# Contact Chemistry on a Nuclear Transport Factor 2 Family Protein: A Minibinder Worked Step by Step

The target is a nuclear transport factor 2 family protein from unclassified *Streptomyces*; the sequence shown may be one domain of it.

Target sequence: MRTKRIQNAHNEKIIRHAYQVAEDKDVAGWIAAFTEDGTFTDESIPCTYRGPDELGTTVEVYAKAFPDMHRELLQFYVTGNMVIVQLRLQGTHLGPLELPSGTVPPTGKRMDAPCCDVSELVDGKIKRFDCYAEGSVIAKQLGLA

Starting binder, the first reference: MFGFKGSYSEQLLVRALEKLIKLADDDATIEILEQVREDNPAFRDYAERLIEALRQEKAEKSS

In silico complex, binder last:
């Protein structure tokens, strides 16, 4: 169906743009990508973030800990208002990682870990962004486990 | 209890699909499962089983 195919391509573009905004460390642009009540959940912690201050933290914290933070996007699955992305989280742990559970001092070690994200879109904005990262892999790579 | 056994990338995709099932309608979920099946031979049986279960549930609700 032409209309469904066009909508799926549009929703993929929205999510690719959000990843580019995060890549650019554009905190204001990241916050603006979400609906007013939108959430980001990092399931590896776990922690759910909502509202401008908390959503901004989801970019700021990782950009500080990993100045070269990069998300290698591998595969998109798109239908309706749902987008699933398979990716790798990559970076060198050169700054403090400030988590709700405490701060991890820089280890100098490289992260290159699998991740899968689920996004729900409403009116072209992110209502829900759930990040499934393998925390055990990351911890091992950083020498913390 | 135990789900799909595979690489970490595959295990995380399973977790994402489980979330999708909770959030999306059955038709949208089936469409994504069909895409996953086409792109990932290791998921063939997993996806077919879930697609059949969703179609059966839909048929029961529409009667």
């Amino acid at each position: 169906m032409r209309t469904k195919r066009i909508q799926n391509a549009h929703n993929e573009k929205i999510i690719r743009h959000a990843y580019q905004v995060a890549e650019d460390k554009d905190v204001a642009g990241w916050i603006a990508a979400f609906t007013e009540d939108g959430t980001f959940t990092d399931e590896s912690i776990p922690c759910t973030y909502r509202g401008p201050d908390e959503l901004g933290t989801t970019v700021e914290v990782y950009a500080k800990a990993f100045p070269d933070m990069h998300r290698e996007l591998l595969q998109f699955y798109v239908t309706g208002n749902m987008v699933i992305v398979q990716l790798r989280l990559q970076g060198t742990h050169l700054g403090p990682l400030e988590l709700p559970s405490g701060t991890v001092p820089p280890t100098g070690k490289r992260m290159d870990a699998p991740c899968c994200d689920v996004s729900e879109l409403v009116d072209g904005k992110i209502k829900r962004f759930d990040c499934y990262a393998e925390g055990s892999v990351i911890a091992k790579q950083l020498g913390l486990a | 209890m135990f789900g799909f056994k595979g690489s970490y990338s595959e295990q995380l995709l399973v977790r994402a699909l489980e979330k999708l099932i909770k959030l999306a309608d059955d038709d949208a979920t089936i469409e994504i499962l069909e895409q996953v099946r086409e792109d990932n031979p290791a998921f063939r049986d997993y996806a077919e089983r879930l697609i059949e279960a969703l179609r059966q549930e839909k048929a029961e609700k529409s009667s």

Nothing here was measured at the bench: structures and outcomes alike are computed.

## 1. L12M/A16V/L20Q/L23F

This step makes four substitutions on the binder's first helix, L12M, A16V, L20Q and L23F, and the variant is a far poorer predicted binder, so the starting design remains the reference. There, Leu12 lies against the target's Pro114, Cys115, Tyr132, Ala133 and Glu134, Ala16 against Ile84 and Cys116, Leu20 against Met82 and Ile84, and Leu23 against Met82 and Arg128. The model finds no reliable placement for the variant, so there are no new contacts to compare. A polar Gln20 probably suits the greasy Met82 and Ile84 poorly, but the four effects cannot be separated.

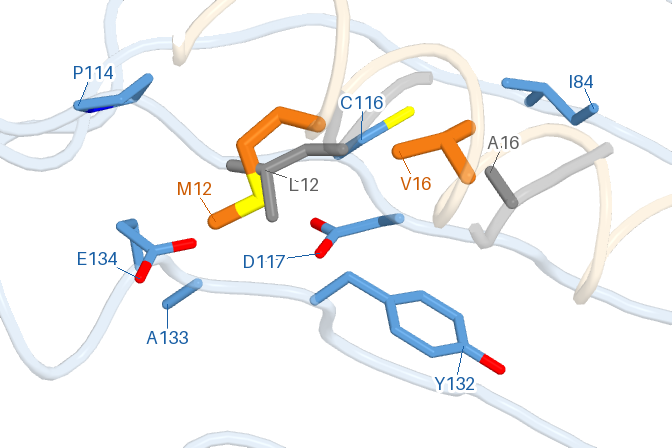
Close-up of L12M and A16V, with the variant laid onto the earlier design's pose, near target residues Ile84, Cys116, Tyr132 and Glu134; the old side chains are gray, the new ones orange and the target's residues blue. The close-ups each come from a single predicted structure, whose polar contacts are dashed; some don't hold up in repeat predictions, and the text doesn't count them.

## 2. Y8M/L20F/E31Q/N40R

Here Y8M and L20F fall on helix 1, E31Q on helix 2 and N40R in the loop after it. The modelled interaction gets weaker, and the reference stands. Met8 still touches the target's Glu134 and Val137 and adds Pro114, while Phe20 keeps Met82 and Ile84 and reaches Thr79. Gln31 retains a hydrogen bond to Thr79 but loses the salt bridge that Glu31 makes with Lys4. Arg40 exchanges Asn40's hydrogen bond to Tyr77 for one to Gln86. The lost charge pair with Lys4 may contribute, though nothing here isolates it.

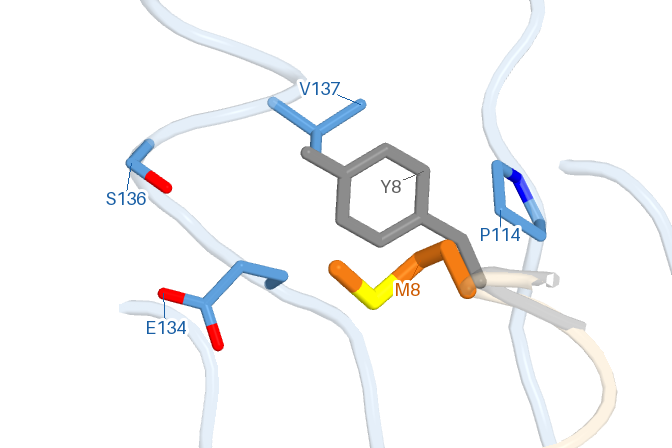
Close-up of Y8M beside target residues Pro114, Glu134, Ser136 and Val137.

## 3. Y8Q/L12F/A28T/V36I

The substitutions are Y8Q and L12F on helix 1 with A28T and V36I on helix 2, and together they are predicted to destabilize the complex severely. The reference does not change. Gln8 keeps Val137 but leaves Glu134. Phe12 holds on to the target's Pro114, Ala133 and Glu134 while losing Cys115 and Tyr132. Thr28 gains contact with Thr79 and Met82, and Ile36 stays on Tyr77 as Val36 did. One plausible factor is that the bulkier Phe12 fits its site less well than leucine; the set as a whole leaves this open.

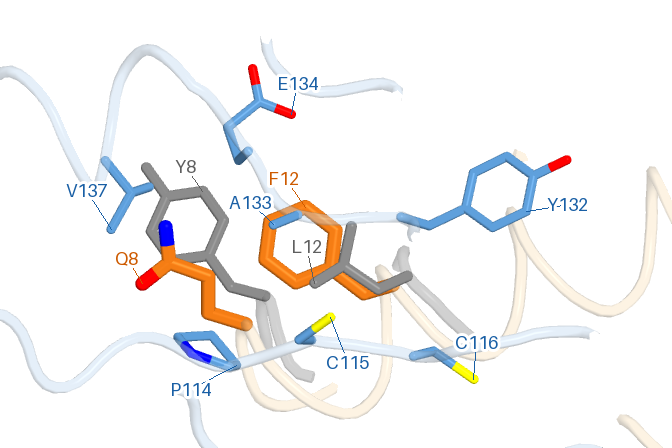
Close-up of L12F and Y8Q near target residues Pro114, Cys115, Tyr132, Glu134 and Val137.

## 4. L13I/I32T

With L13I on helix 1 and I32T on helix 2, the variant is a far poorer predicted binder, and it is set aside. In the reference, Leu13 rests on the target's Gln86, and Ile32 sits among Tyr77, Thr79 and Ile84. No dependable pose emerges for the variant, so its contacts cannot be read. Threonine is smaller and more polar than isoleucine, which may leave this largely nonpolar site underfilled.

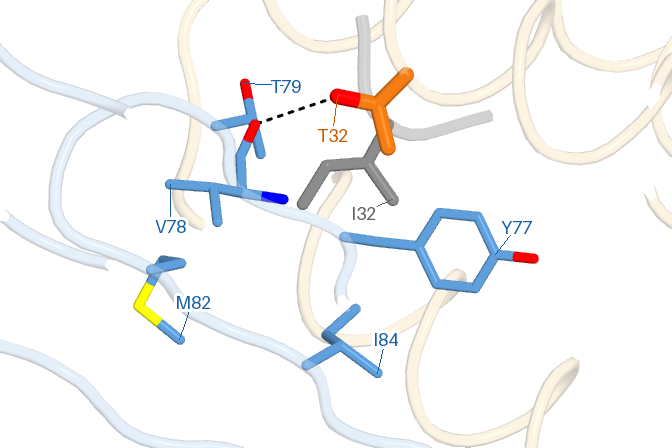
Close-up of I32T among target residues Tyr77, Val78, Thr79, Met82 and Ile84.

## 5. L12V/R15M/E31L/Q35I

L12V and R15M change helix 1; E31L and Q35I change helix 2. The modelled interaction becomes much weaker, leaving the reference in place. Val12 gives up the target's Tyr132 and Ala133 but meets Cys116, and Met15 still covers Tyr132. Leu31 loses both the salt bridge to Lys4 and the hydrogen bond to Thr79. Ile35 packs against Ile6 and Tyr77 but lacks Gln35's side-chain hydrogen bond to the backbone of Val78. Replacing polar partners with greasy side chains on helix 2 is a likely part of the cost.

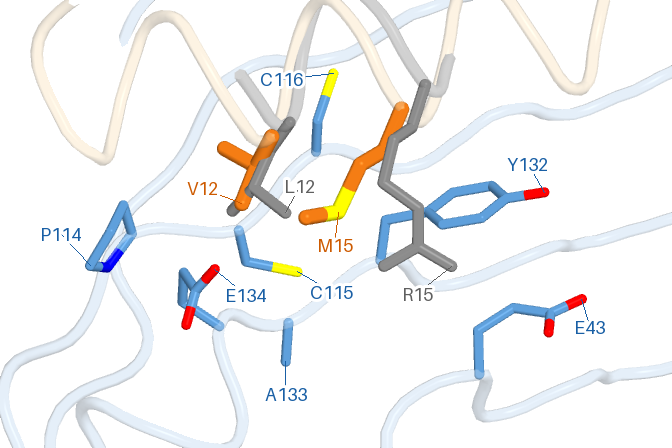
Close-up of L12V and R15M near target residues Glu43, Pro114, Cys116, Tyr132 and Glu134.

## 6. L20V/N40Q

L20V trims a side chain on helix 1, and N40Q lengthens one in the loop after helix 2. This pair is a better predicted binder and becomes the new reference. Val20 keeps the target's Ile84 but no longer touches Met82. Gln40 retains the hydrogen bond to Tyr77 and adds one to Gln86. Nearby, Leu17 now meets Ile84, Lys19 meets Val118, and Asp39 hydrogen-bonds to Tyr77. The longer amide's extra hydrogen bond may help, but the two substitutions are not tested apart.

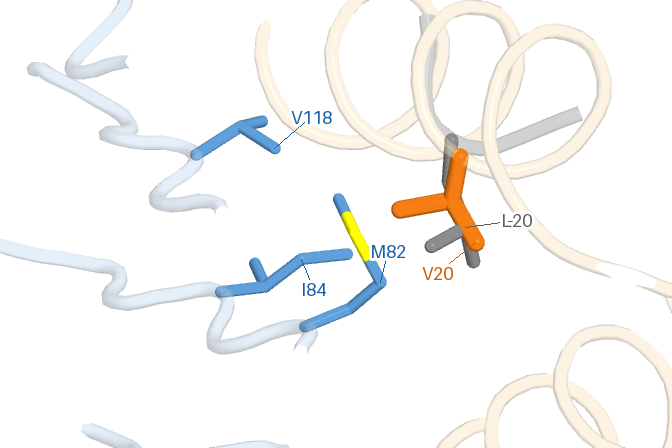
Close-up of L20V beside target residues Met82, Ile84 and Val118.

## 7. F4Y/I32M/D39Q/Q40N

F4Y lies in the loop before helix 1, I32M and D39Q on helix 2, and Q40N in the following loop. The predicted strength is essentially unchanged, and the reference is kept. Residue 4 has no steady target contact in either form. Met32 spreads over the target's Tyr77, Val78, Thr79, Met82 and Ile84, more than Ile32 covers. Gln39 hydrogen-bonds to Gln75 instead of Tyr77, while Asn40 loses the bond to Gln86. Gains and losses may simply offset one another.

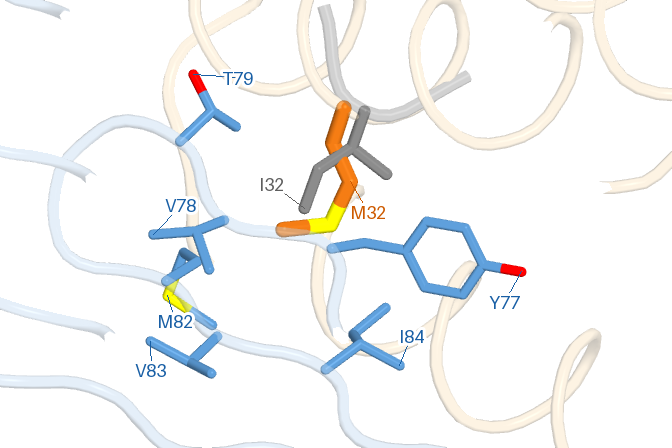
Close-up of I32M among target residues Tyr77, Val78, Thr79, Met82, Val83 and Ile84.

## 8. A16I/V36I

This step enlarges two nonpolar side chains, A16I on helix 1 and V36I on helix 2, and is predicted to destabilize the complex strongly. The reference holds. Ile16 touches more of the target than Ala16 does, adding Asp117, Val118 and Tyr132 to Ile84 and Cys116, and Ile36 remains on Tyr77. Meanwhile Leu12 loses Ala133, Leu17 loses Ile84, and Lys19 swaps Val118 for a salt bridge with Glu43. Extra bulk at position 16 perhaps disturbs its neighbors; the contact list alone does not account for so large a drop.

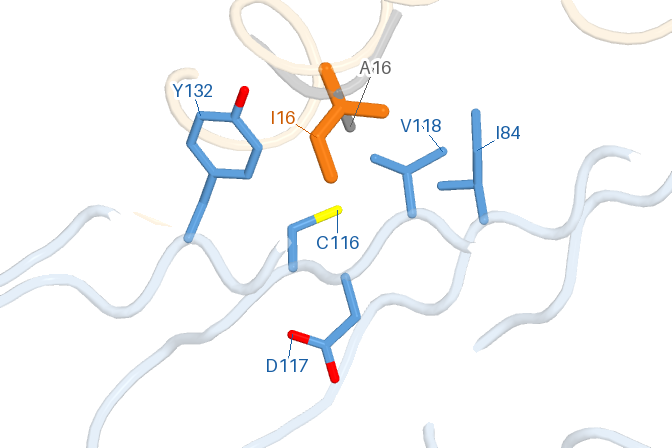
Close-up of A16I near target residues Ile84, Cys116, Asp117, Val118 and Tyr132.

## 9. D26Y/A28D

Both substitutions, D26Y and A28D, fall on helix 2. The variant is a better predicted binder and is carried forward as the reference. Residue 26 has no steady contact with the target before or after. Ala28 only grazes the target's Thr79, whereas Asp28 packs against it and forms a salt bridge with Lys4. An acid facing a lysine is favorable chemistry and offers a reasonable explanation, although D26Y is never tested separately.

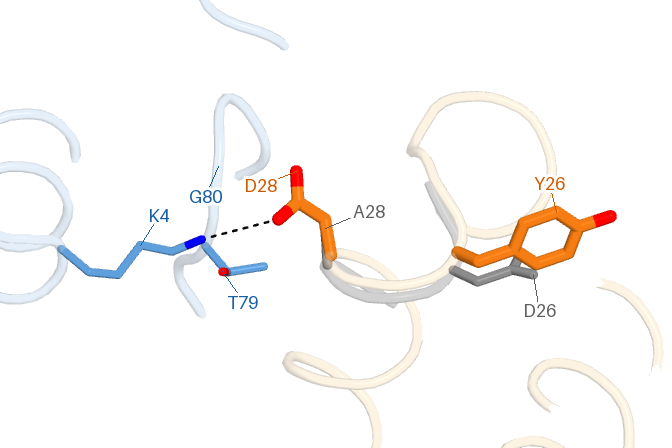
Close-up of A28D and D26Y near target residues Lys4, Thr79 and Gly80.

## 10. D39A/R44K

D39A removes a charged side chain near the end of helix 2, and R44K swaps one positive residue for another on helix 3. The outcome is about level, so the reference is retained. Asp39 hydrogen-bonds to the target's Gln75 and Tyr77; Ala39 cannot, but still packs on both. Residue 44 has no steady target contact either way. Elsewhere, Ala16, Leu17 and Ile32 lose Ile84, and Ile32 picks up Val78. The hydrogen bonds at position 39 thus seem to add little to the prediction.

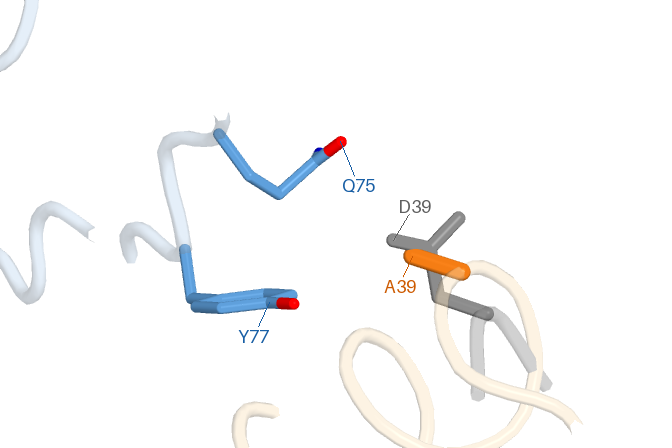
Close-up of D39A beside target residues Gln75 and Tyr77.

## 11. L12V/A16L/L17Q/L23W

All four substitutions, L12V, A16L, L17Q and L23W, sit on helix 1, and the result is a much poorer predicted binder. The reference stays. Its Leu12 covers the target's Pro114, Cys115, Tyr132 and Ala133, Ala16 meets Ile84 and Cys116, Leu17 meets Ile84, and Leu23 meets Met82 and Arg128. The variant has no pose firm enough to interpret. Changing side-chain size at several neighboring sites, and placing a polar one by Ile84, may upset the packing, but no single substitution can be blamed.

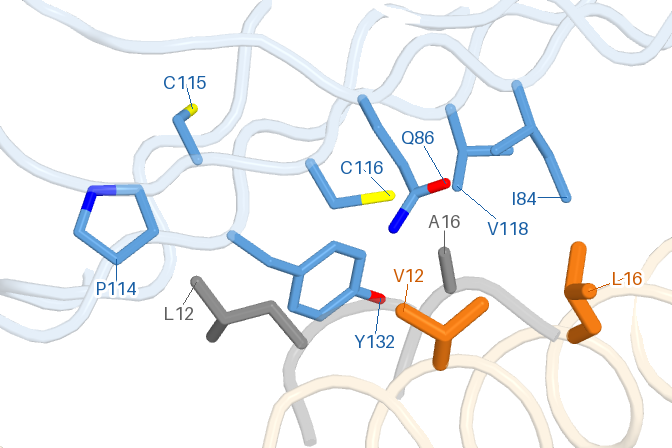
Close-up of L12V and A16L, with the variant laid onto the earlier design's pose, near target residues Ile84, Pro114, Cys116, Val118 and Tyr132.

## 12. A16I/I32A

A16I adds bulk on helix 1 while I32A removes it on helix 2. The modelled interaction weakens greatly, and the reference survives. Ala16 fits against the target's Ile84 and Cys116; Ile32 packs on Thr79 and Ile84. Again the variant lacks a trustworthy pose. Both substitutions alter how the space around Ile84 is filled, which could explain the loss, though their shares remain unknown.

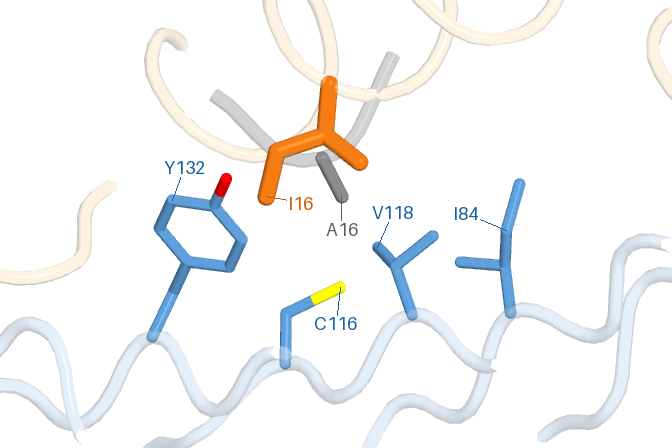
Close-up of A16I near target residues Ile84, Cys116, Val118 and Tyr132.

## 13. A16Y/L23W/D28Y/D39Y

Large aromatic side chains arrive at four sites: A16Y and L23W on helix 1, D28Y and D39Y on helix 2. The complex is predicted to be strongly destabilized, and the reference is unchanged. Asp28 has a salt bridge with the target's Lys4, and Asp39 hydrogen-bonds to Gln75 and Tyr77; Ala16 and Leu23 supply nonpolar contact. The variant's placement is too uncertain to show what replaces them. Added bulk and the lost acid opposite Lys4 are both plausible causes.

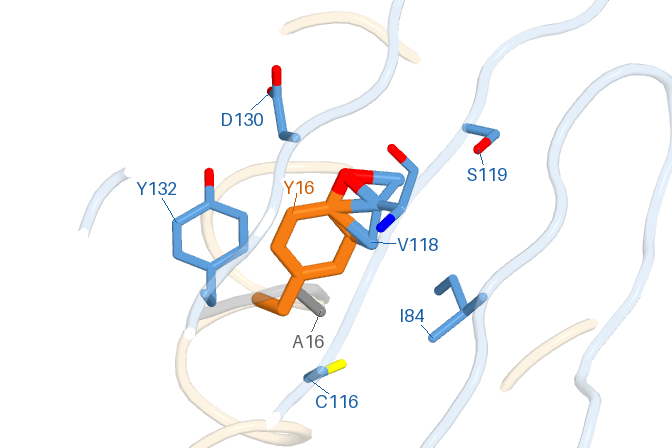
Close-up of A16Y near target residues Ile84, Cys116, Val118, Asp130 and Tyr132.

## 14. L23I/D39L

L23I is a change of shape on helix 1, and D39L replaces an acid with a nonpolar residue on helix 2. Predicted binding barely moves, and the reference remains. Ile23 keeps the target's Met82 and Arg128. Leu39 packs on Gln75 and Tyr77 but forms no hydrogen bond to them. Ile32 gains Val78 while losing Ile84, which Ala16 and Leu17 also leave. Isoleucine is as nonpolar as leucine and similar in size, which may be why position 23 accepts it.

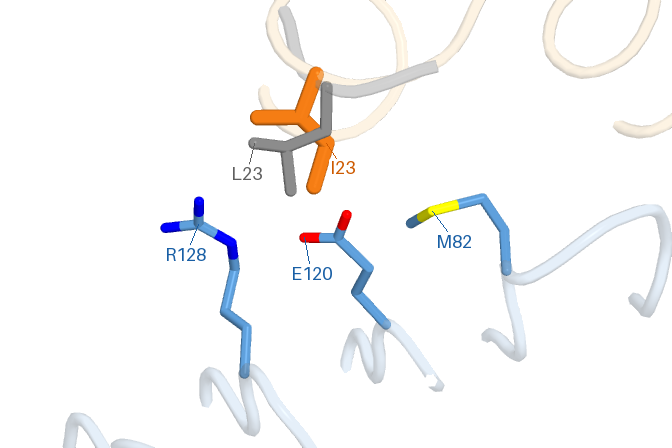
Close-up of L23I near target residues Met82, Glu120 and Arg128.

## 15. S9A/T29S/E31D/F43M

The substitutions are S9A on helix 1, T29S and E31D on helix 2, and F43M in the loop beyond. Together they make a better predicted binder, which becomes the reference. Ala9 skims the target's Gln86 and Pro114 just as Ser9 does, and residues 29 and 43 have no steady contact. Asp31 preserves the salt bridge with Lys4 and the hydrogen bond to Thr79, while Asp28 loses its own bridge to Lys4. Leu12 regains Glu134, and Leu13 adds Ile84 and Cys116. That fuller nonpolar contact may help, but the source of the gain is unclear.

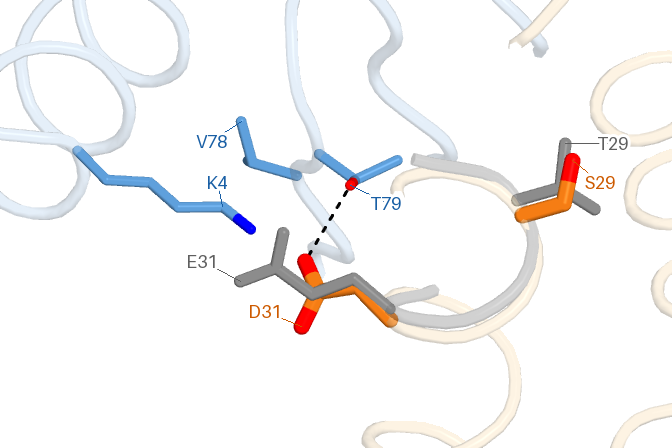
Close-up of E31D and T29S near target residues Lys4, Val78 and Thr79.

## 16. L12Q/L17I/K19I/D31N

L12Q, L17I and K19I alter helix 1, and D31N alters helix 2. The variant is predicted to bind about as well as the reference, which is not replaced. The side chain of Gln12 hydrogen-bonds to the backbone of the target's Pro114 and Cys115, but its packing on Ala133 and Glu134 is gone. Ile17 only brushes Ile84. Ile19 trades the salt bridge with Asp130 for packing on Val118, Arg128 and Tyr132. Asn31 keeps Thr79 but loses the charge pair with Lys4. New polar and nonpolar contacts may compensate for the lost charges.

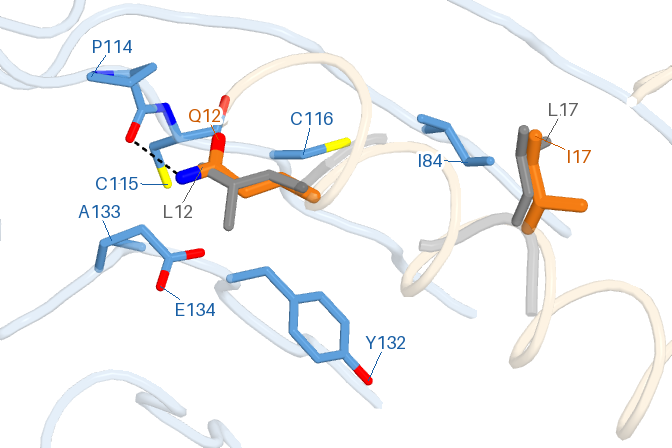
Close-up of L12Q and L17I near target residues Ile84, Pro114, Cys115, Tyr132 and Glu134.

## The final design

The best predicted binder is the reference from step 15, modelled as far stronger than the start. It carries S9A, L20V, D26Y, A28D, T29S, E31D, N40Q and F43M.

Final binder: MFGFKGSYAEQLLVRALEKVIKLADYDDSIDILEQVREDQPAMRDYAERLIEALRQEKAEKSS

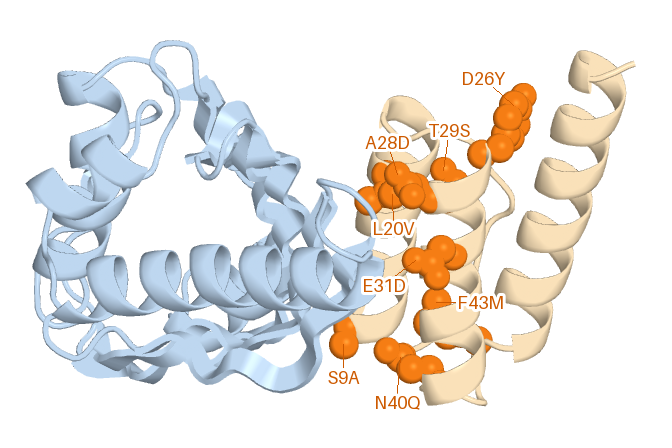
The whole final complex, with the target pale blue, the binder pale orange and the side chains that differ from the start shown as orange spheres.

## What this target wants from a binder

The predictions favor a nonpolar helix 1 laid over the target's strands. Position 16 is best kept as alanine: every larger residue tried there accompanies a large loss, always alongside other substitutions. Leucine serves well at 12, where methionine, phenylalanine and valine appear only in much weaker variants, yet glutamine is tolerated in one combination. Position 20 suits valine, and 23 accepts leucine or isoleucine, while sets with an aromatic there do badly. Tyrosine at 8 is the safer choice.

Helix 2 needs a mixture. Position 32 wants a sizable nonpolar side chain, isoleucine or methionine, over Tyr77, Thr79 and Ile84; threonine and alanine occur only in failing pairs. An acid at 31 suits Lys4, although asparagine holds level in one set, and aspartate at 28 appears in a favorable pair. Glutamine at 35 can reach the backbone of Val78. Position 39 is forgiving: glutamine, alanine and leucine all hold level. Glutamine at 40 can bond to both Tyr77 and Gln86, but asparagine also holds level in one set.

What to avoid is extra bulk at 16, small or polar replacements at 32, and greasy residues in place of the acid at 31. Because substitutions always came in groups, these remain predicted tendencies, best tested one at a time.